Mutating a nanobody against enamine/imine deaminase

The target is enamine/imine deaminase: MTVTHHDSNARMSQITVHNGTVYLAGQVPSDPSADMRGQTEQVLARIDDLLARAGTSKAQLIAAQIWVTSMAEFDQMNAAWDSWVVPGRPPVRAAVEAKLAKPEWKVEIMVTAALPEG

The starting nanobody, numbered sequentially along its chain: ELQLVESGGGLVQAGGSLTVSCAASGRTDGIVNMGWSRQAPGKERELVAGITALGDIRYADSVKGRFTISRDNAKNTLYLQMNSLKPEDTAMYYCAAIDKELIIDNPERVKLYWGQGTQVTVSG

All structures and outcomes here are computed rather than measured, so read every effect on binding as a prediction.

1. Problem: The binder's Asp56, in CDR2, hydrogen-bonds to target His6. Does D56H weaken predicted binding? Solution: No, it is about unchanged, and the starting design remains the parent sequence. His56 rests against target Leu115, and binder Arg58 gains a hydrogen bond to the backbone of target Glu117. These contacts may offset the lost bond.

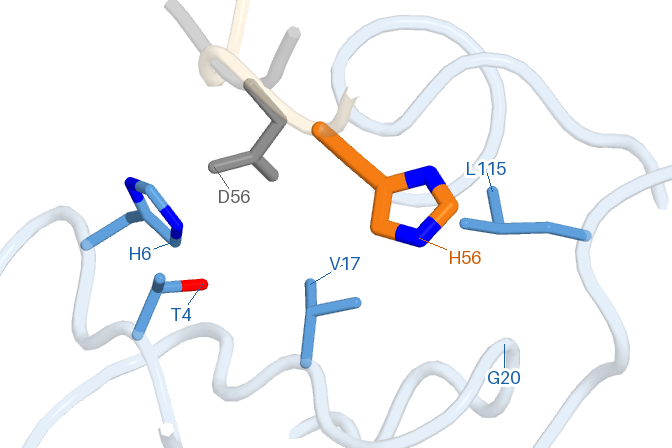
D56H, with the old side chain gray, the new one orange, and target Thr4, His6, Val17, Gly20 and Leu115 blue. The close-ups each come from a single predicted structure, whose polar contacts are dashed; the text goes by what most predictions agree on, which may be fewer bonds.

2. Problem: Lys100, in the binder's CDR3, forms a salt bridge with target Asp49. Might the K100T variant be expected to bind more poorly? Solution: Yes, much poorer binding is expected, and the mutation is dropped. The variant cannot be placed reliably on the target. Short, neutral threonine probably cannot replace the charge pairing.

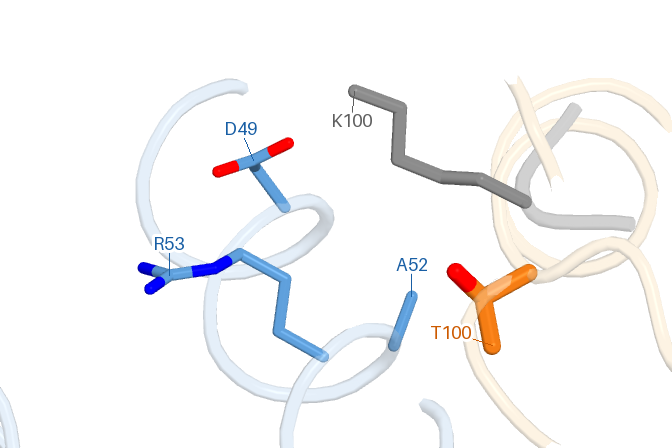
K100T overlaid on the parent's pose, near target Asp49, Ala52 and Arg53.

3. Problem: In CDR2, Leu54 nestles against target His6, Ile15, Arg53 and Ala54, while binder Asp56 and Arg58 hydrogen-bond to target His6 and the Pro116 backbone, respectively. CDR1's Asn33 has no steady partner. Gain, loss or no change from N33R, L54N, D56V and R58Y together? Solution: A large predicted loss, so the parent sequence stays. No dependable pose emerges. Making a hydrophobic contact polar could hurt, but this round cannot separate the mutations.

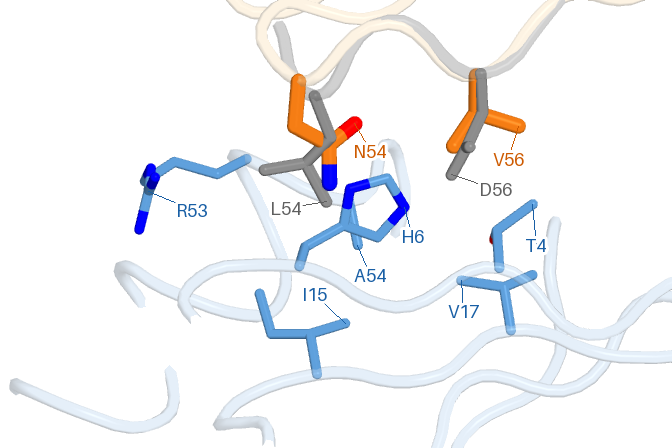
L54N and D56V on the parent's pose, with target His6, Ile15, Val17, Arg53 and Ala54.

4. Problem: Binder Val32 touches target Ala52 and Arg53. In CDR3, Ile104 meets target Asp48, Pro107 meets target Ser57, Lys58 and Val86, and Glu108 meets target Val86 and Arg89. Does a variant with V32L, I104R, P107L and E108A retain, exceed or fall short of the parent's binding? Solution: It is predicted to fall far short and is set aside. Its placement is uncertain, though losing a rigid proline while changing nearby side chains may disturb CDR3.

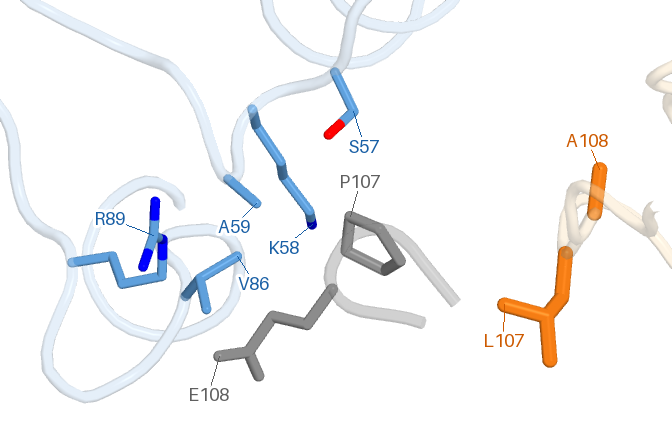
P107L and E108A on the parent's pose, beside target Ser57, Lys58, Val86 and Arg89.

5. Problem: Binder Leu54 and Asp56 both contact target His6, Lys100 pairs with target Asp49, and Ile103 lies against target Ala52 and Ser57. Do L54D, D56N, K100R and I103M together make a weaker binder? Solution: Yes, far weaker in the prediction, and none is kept. There is no trustworthy pose to inspect. Putting a charge at leucine's packing site is one possible cost.

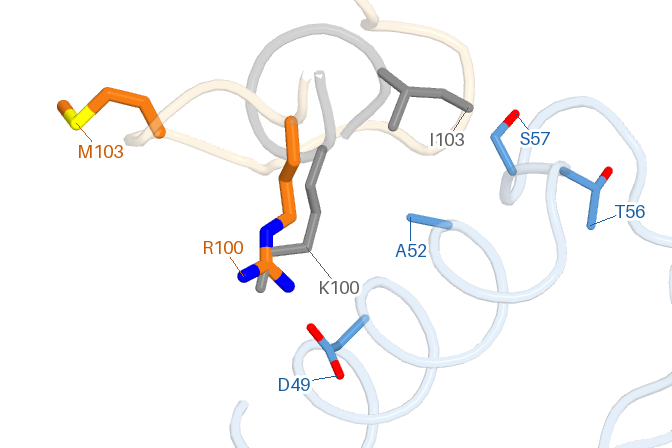
I103M and K100R on the parent's pose, with target Asp49, Ala52, Thr56 and Ser57.

6. Problem: Ala53 in CDR2 only grazes target Arg53. Might the A53R variant bind more poorly? Solution: No, predicted binding is similar, and the parent sequence stands. The new arginine also makes little contact. Binder Asn33 gains a hydrogen bond to the backbone of target Gly55, while binder Val32 loses packing and Pro107 loses its hydrogen bond, so the shifts may cancel.

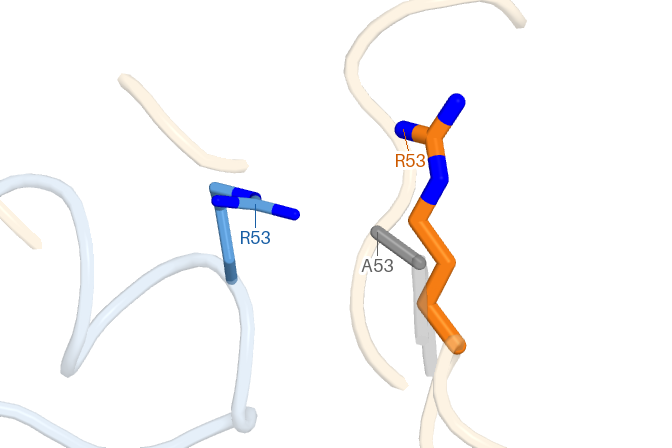
The binder's A53R mutation beside target Arg53.

7. Problem: Lys111 in CDR3 makes no consistent contact with the target. Gain, loss or no change from K111Y? Solution: A large predicted gain, and this variant becomes the parent sequence. Tyr111 has no steady partner either, so direct contact does not explain the result. Elsewhere, binder Asn33 and Thr52 engage target Gly55, and framework Leu47 reaches target Gly118, although binder Val32 and Ile103 lose some packing. Tyrosine may help by changing how CDR3 sits.

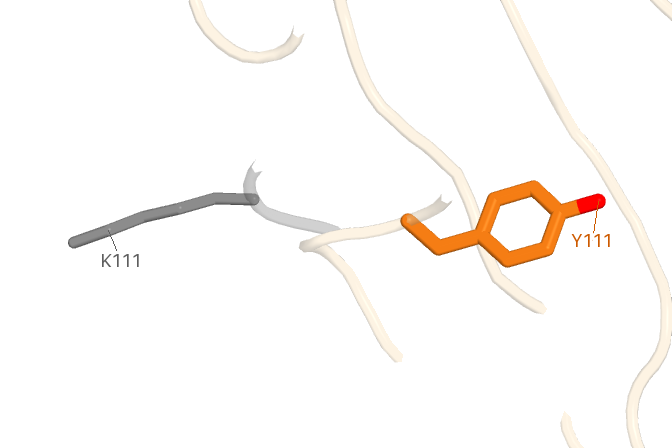
K111Y, with the old binder overlaid on the new pose and no target residue near enough to draw.

8. Problem: Binder Thr52 touches target Ala54 and Gly55. In CDR3, Ile103 contacts target Ala52 and Thr56, Pro107 contacts target Ser57, Lys58 and Val86, and Val110 contacts target Pro116 and Gly118. Does combining T52H, I103Y, P107V and V110I retain, exceed or fall short of the parent's binding? Solution: Modelled binding falls far short, and the set is discarded. No clear pose is found. Bulkier side chains may crowd the interface, or the loop may need its proline.

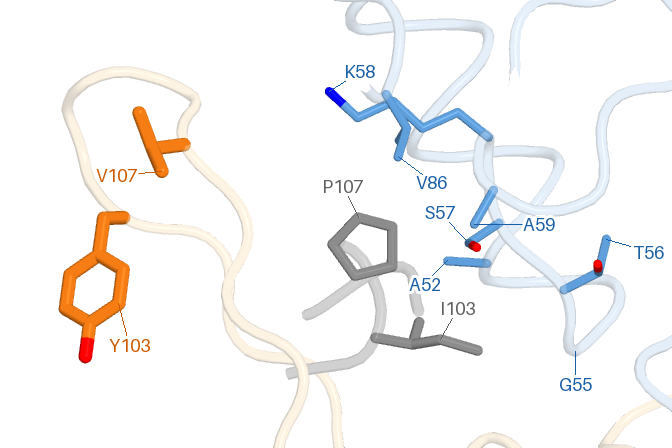
I103Y and P107V on the parent's pose, near target Ala52, Thr56, Ser57, Lys58 and Val86.

9. Problem: Binder Glu108 lies against target Val86 and now forms a salt bridge with target Arg89. Does E108G make the nanobody a weaker binder? Solution: Yes, it is predicted to be weaker, so glutamate stays. The Gly108 backbone hydrogen-bonds to target Ser57, while binder Pro107 loses its own bond there. That exchange probably leaves the missing charge and packing uncompensated.

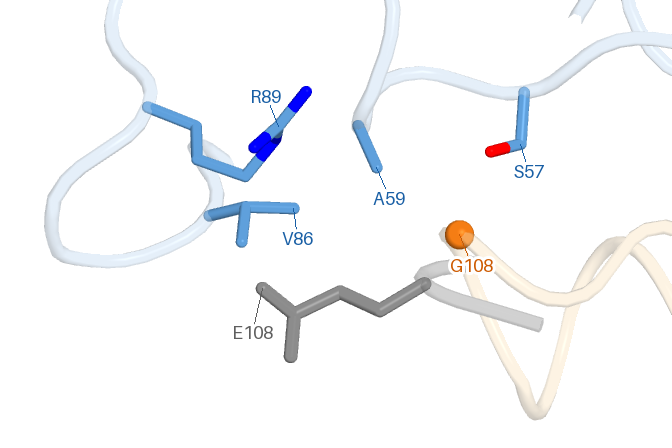
E108G with target Ser57, Ala59, Val86 and Arg89.

10. Problem: In the current parent, binder Asp56 hydrogen-bonds to target Thr4 and touches target Val17. Might D56Y be expected to bind more poorly? Solution: No, better binding is expected, and D56Y joins K111Y in the parent sequence. Tyr56 lies across target Val17, Gly20 and Leu115 and hydrogen-bonds to the Gly20 backbone. Its ring seems to suit this nonpolar patch while its hydroxyl offers a polar contact.

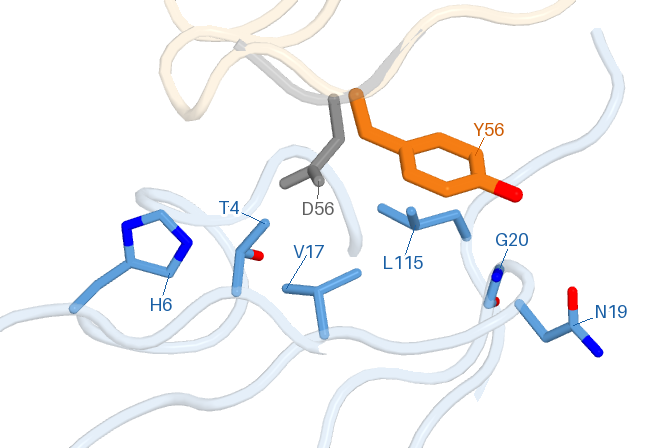
D56Y among target Thr4, His6, Val17, Gly20 and Leu115.

11. Problem: Binder Asn33 bonds to the backbone of target Gly55, and binder Arg58 to that of target Pro116 and Glu117. Binder Ala53 brushes target Arg53, and binder Leu54 sits among target His6, Ile15, Arg53 and Ala54. Gain, loss or no change from N33A, A53D, L54Y and R58T? Solution: A large computed loss, and nothing carries forward. Tyr54 finds target His6, Val17 and Ala54, but binder Ala33 and Asp53 scarcely reach the target and Thr58 has no stable contact. The missing hydrogen bonds may contribute.

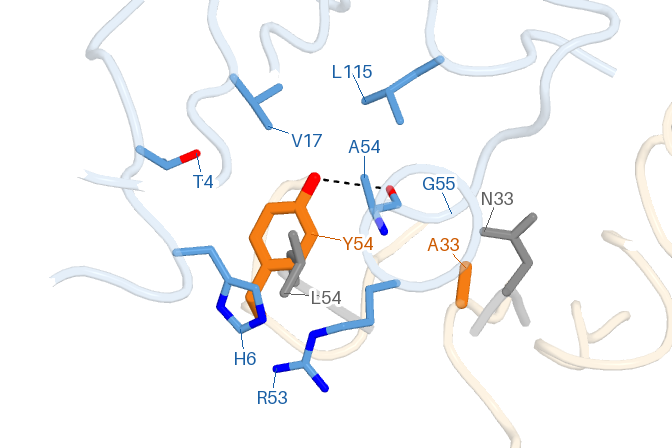
L54Y and N33A with target His6, Val17, Arg53, Ala54 and Gly55.

12. Problem: Binder Leu54 spans the target's strand residues His6 and Ile15 and its helix residues Arg53 and Ala54. Does L54Q alone retain, exceed or fall short of the parent's binding? Solution: It falls far short in the prediction, so leucine is kept. The variant has no convincing pose. A polar amide is probably a poor substitute for a branched hydrocarbon here.

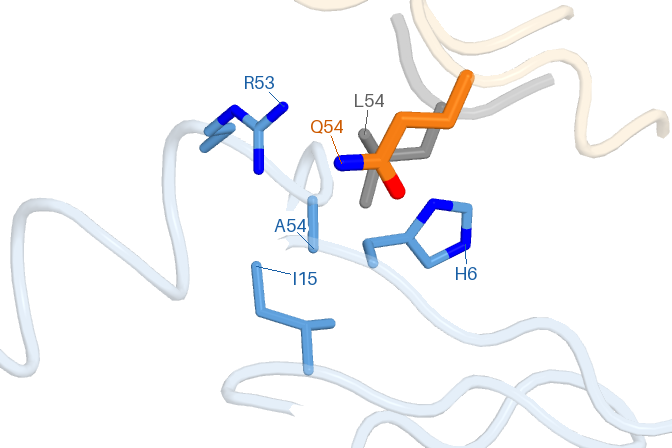
L54Q on the parent's pose, among target His6, Ile15, Arg53 and Ala54.

13. Problem: Binder Asn33, Tyr56 and Arg58 all hydrogen-bond to the target's backbone, and binder Leu54 occupies its site by target His6. Do N33H, L54V, Y56F and R58Y together weaken binding? Solution: Yes, predicted binding is far weaker, and the parent sequence is unchanged. Val54 still contacts target His6 and Arg53, and Phe56 keeps target Val17 and Leu115. However, the hydrogen bonds from binder positions 33, 56 and 58 disappear, which may account for part of the drop.

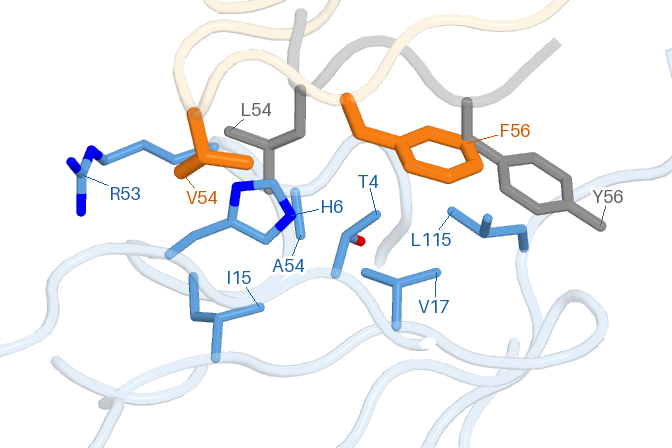
L54V and Y56F near target His6, Ile15, Val17, Arg53 and Leu115.

14. Problem: Ile104 in CDR3 leans on the target helix at Asp48 and Ala52. Might the I104N variant bind more poorly? Solution: Yes, much poorer binding is expected, so isoleucine remains. Asn104 still touches target Asp48 and hydrogen-bonds to its backbone, but leaves target Ala52, while binder Glu108 slips off target Val86. Nonpolar coverage of the helix appears to be worth more than the added bond.

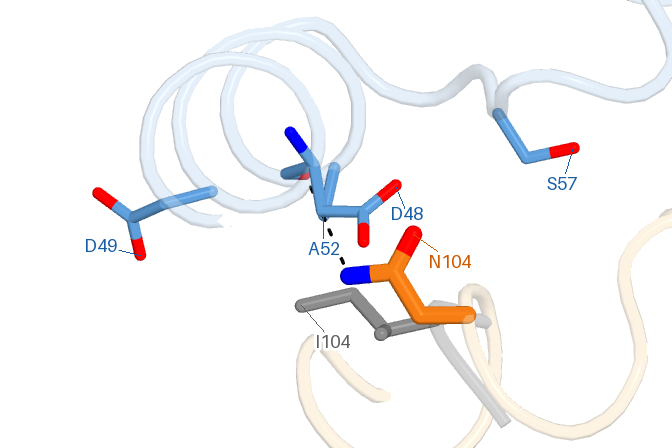
I104N beside target Asp48, Asp49, Ala52 and Ser57.

15. Problem: Asn33 in CDR1 touches target Gly55 and hydrogen-bonds to its backbone. Gain, loss or no change from N33R alone? Solution: Essentially no predicted change, and the parent sequence holds. Arg33 keeps the bond and reaches target Pro116, while binder Arg58 and Val110 lose their packing there. Arg58 also gains a salt bridge with target Glu117. The contacts seem to be redistributed with little net benefit.

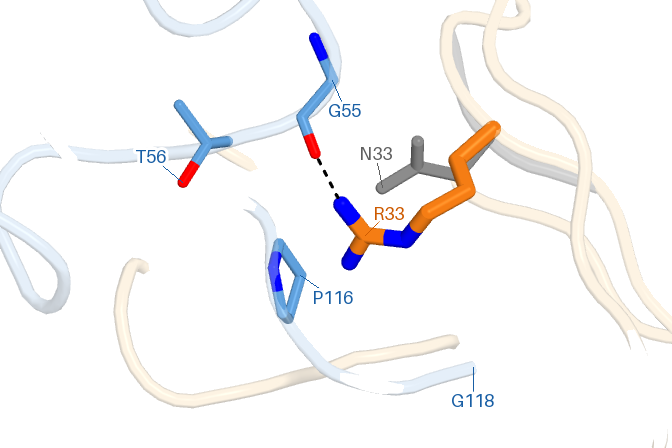
N33R with target Gly55, Thr56, Pro116 and Gly118.

16. Problem: Binder Asn33 contacts target Gly55, and binder Tyr56 covers target Val17, Gly20 and Leu115. CDR3's Leu102 and Asp105 have no steady partners. Does combining N33R, Y56D, L102D and D105R retain, exceed or fall short of the parent's binding? Solution: It is predicted to exceed it, and this becomes the parent sequence. Arg33 bonds to the backbone of target Pro116 and Gly118, and Asp56 to target Thr4 and His6. Binder Asp102 and Arg105 still lack stable contacts. Since N33R alone is neutral and tyrosine beats aspartate in round 10, the gain may reflect the combination or an indirect effect of the CDR3 mutations.

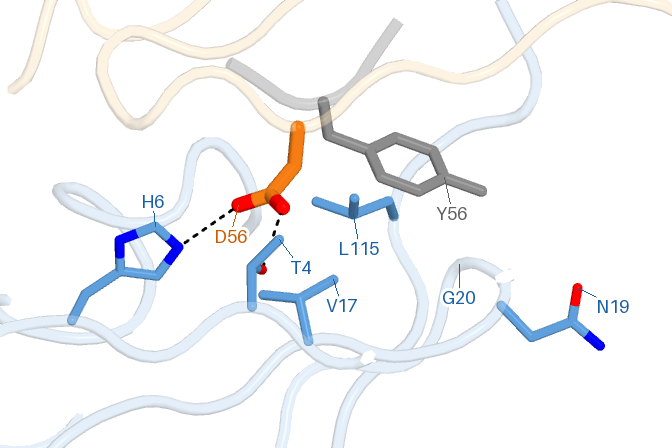
Y56D among target Thr4, His6, Val17, Gly20 and Leu115.

17. Problem: Binder Leu54 now rests against target His6, Arg53 and Ala54. Does L54V make a weaker binder? Solution: Yes, modelled binding is weaker, and leucine stays. Val54 reaches only target His6, and binder Arg33 trades its bonds to target Pro116 and Gly118 for the Gly55 backbone. Valine is hydrophobic too, but apparently too short to span the site.

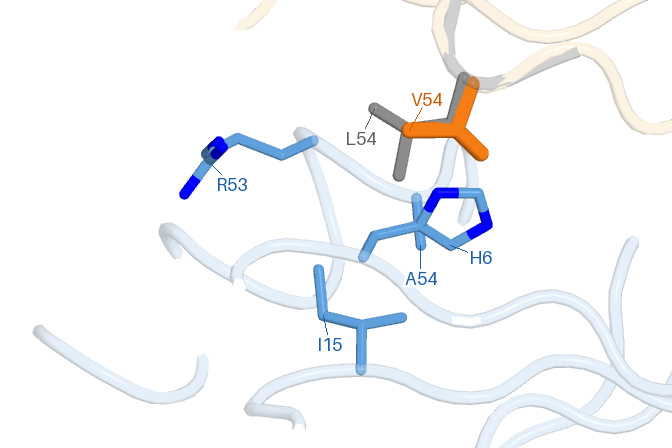
L54V with target His6, Ile15, Arg53 and Ala54.

The best design overall comes from round 16 and is predicted to bind far better than the start. It carries N33R, L102D, D105R and K111Y, with position 56 back at aspartate.

Its sequence is: ELQLVESGGGLVQAGGSLTVSCAASGRTDGIVRMGWSRQAPGKERELVAGITALGDIRYADSVKGRFTISRDNAKNTLYLQMNSLKPEDTAMYYCAAIDKEDIIRNPERVYLYWGQGTQVTVSG

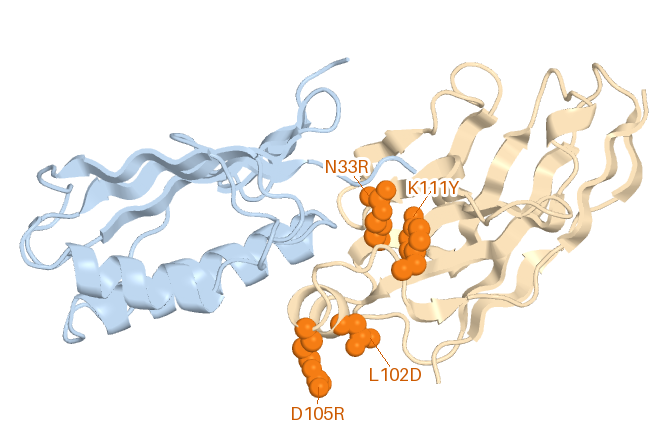
The final complex, with the target pale blue, the binder pale orange and side chains that differ from the start as orange spheres.

For this target, the predictions favor nonpolar side chains against the helix, particularly leucine at binder position 54 and isoleucine at 104. Charged partners matter alongside them: Lys100 for target Asp49, and Glu108 next to target Arg89. Binder Ile103 and Pro107 also line the interface, though they are changed only in groups.

Binder position 56 is more tolerant, accepting aspartate for hydrogen bonding or an aromatic ring near target Leu115. At binder position 33, either asparagine or arginine can bond to the target's backbone. Tyrosine is strongly favored over lysine at 111, perhaps indirectly, although in the final model it hydrogen-bonds to the backbone of target Gly118.

The predictions argue against making binder positions 54 or 104 polar, shortening Leu54, or replacing Lys100 or Glu108 with a small neutral residue. They also disfavor the broad swaps of contacting residues tried in CDR2 and CDR3.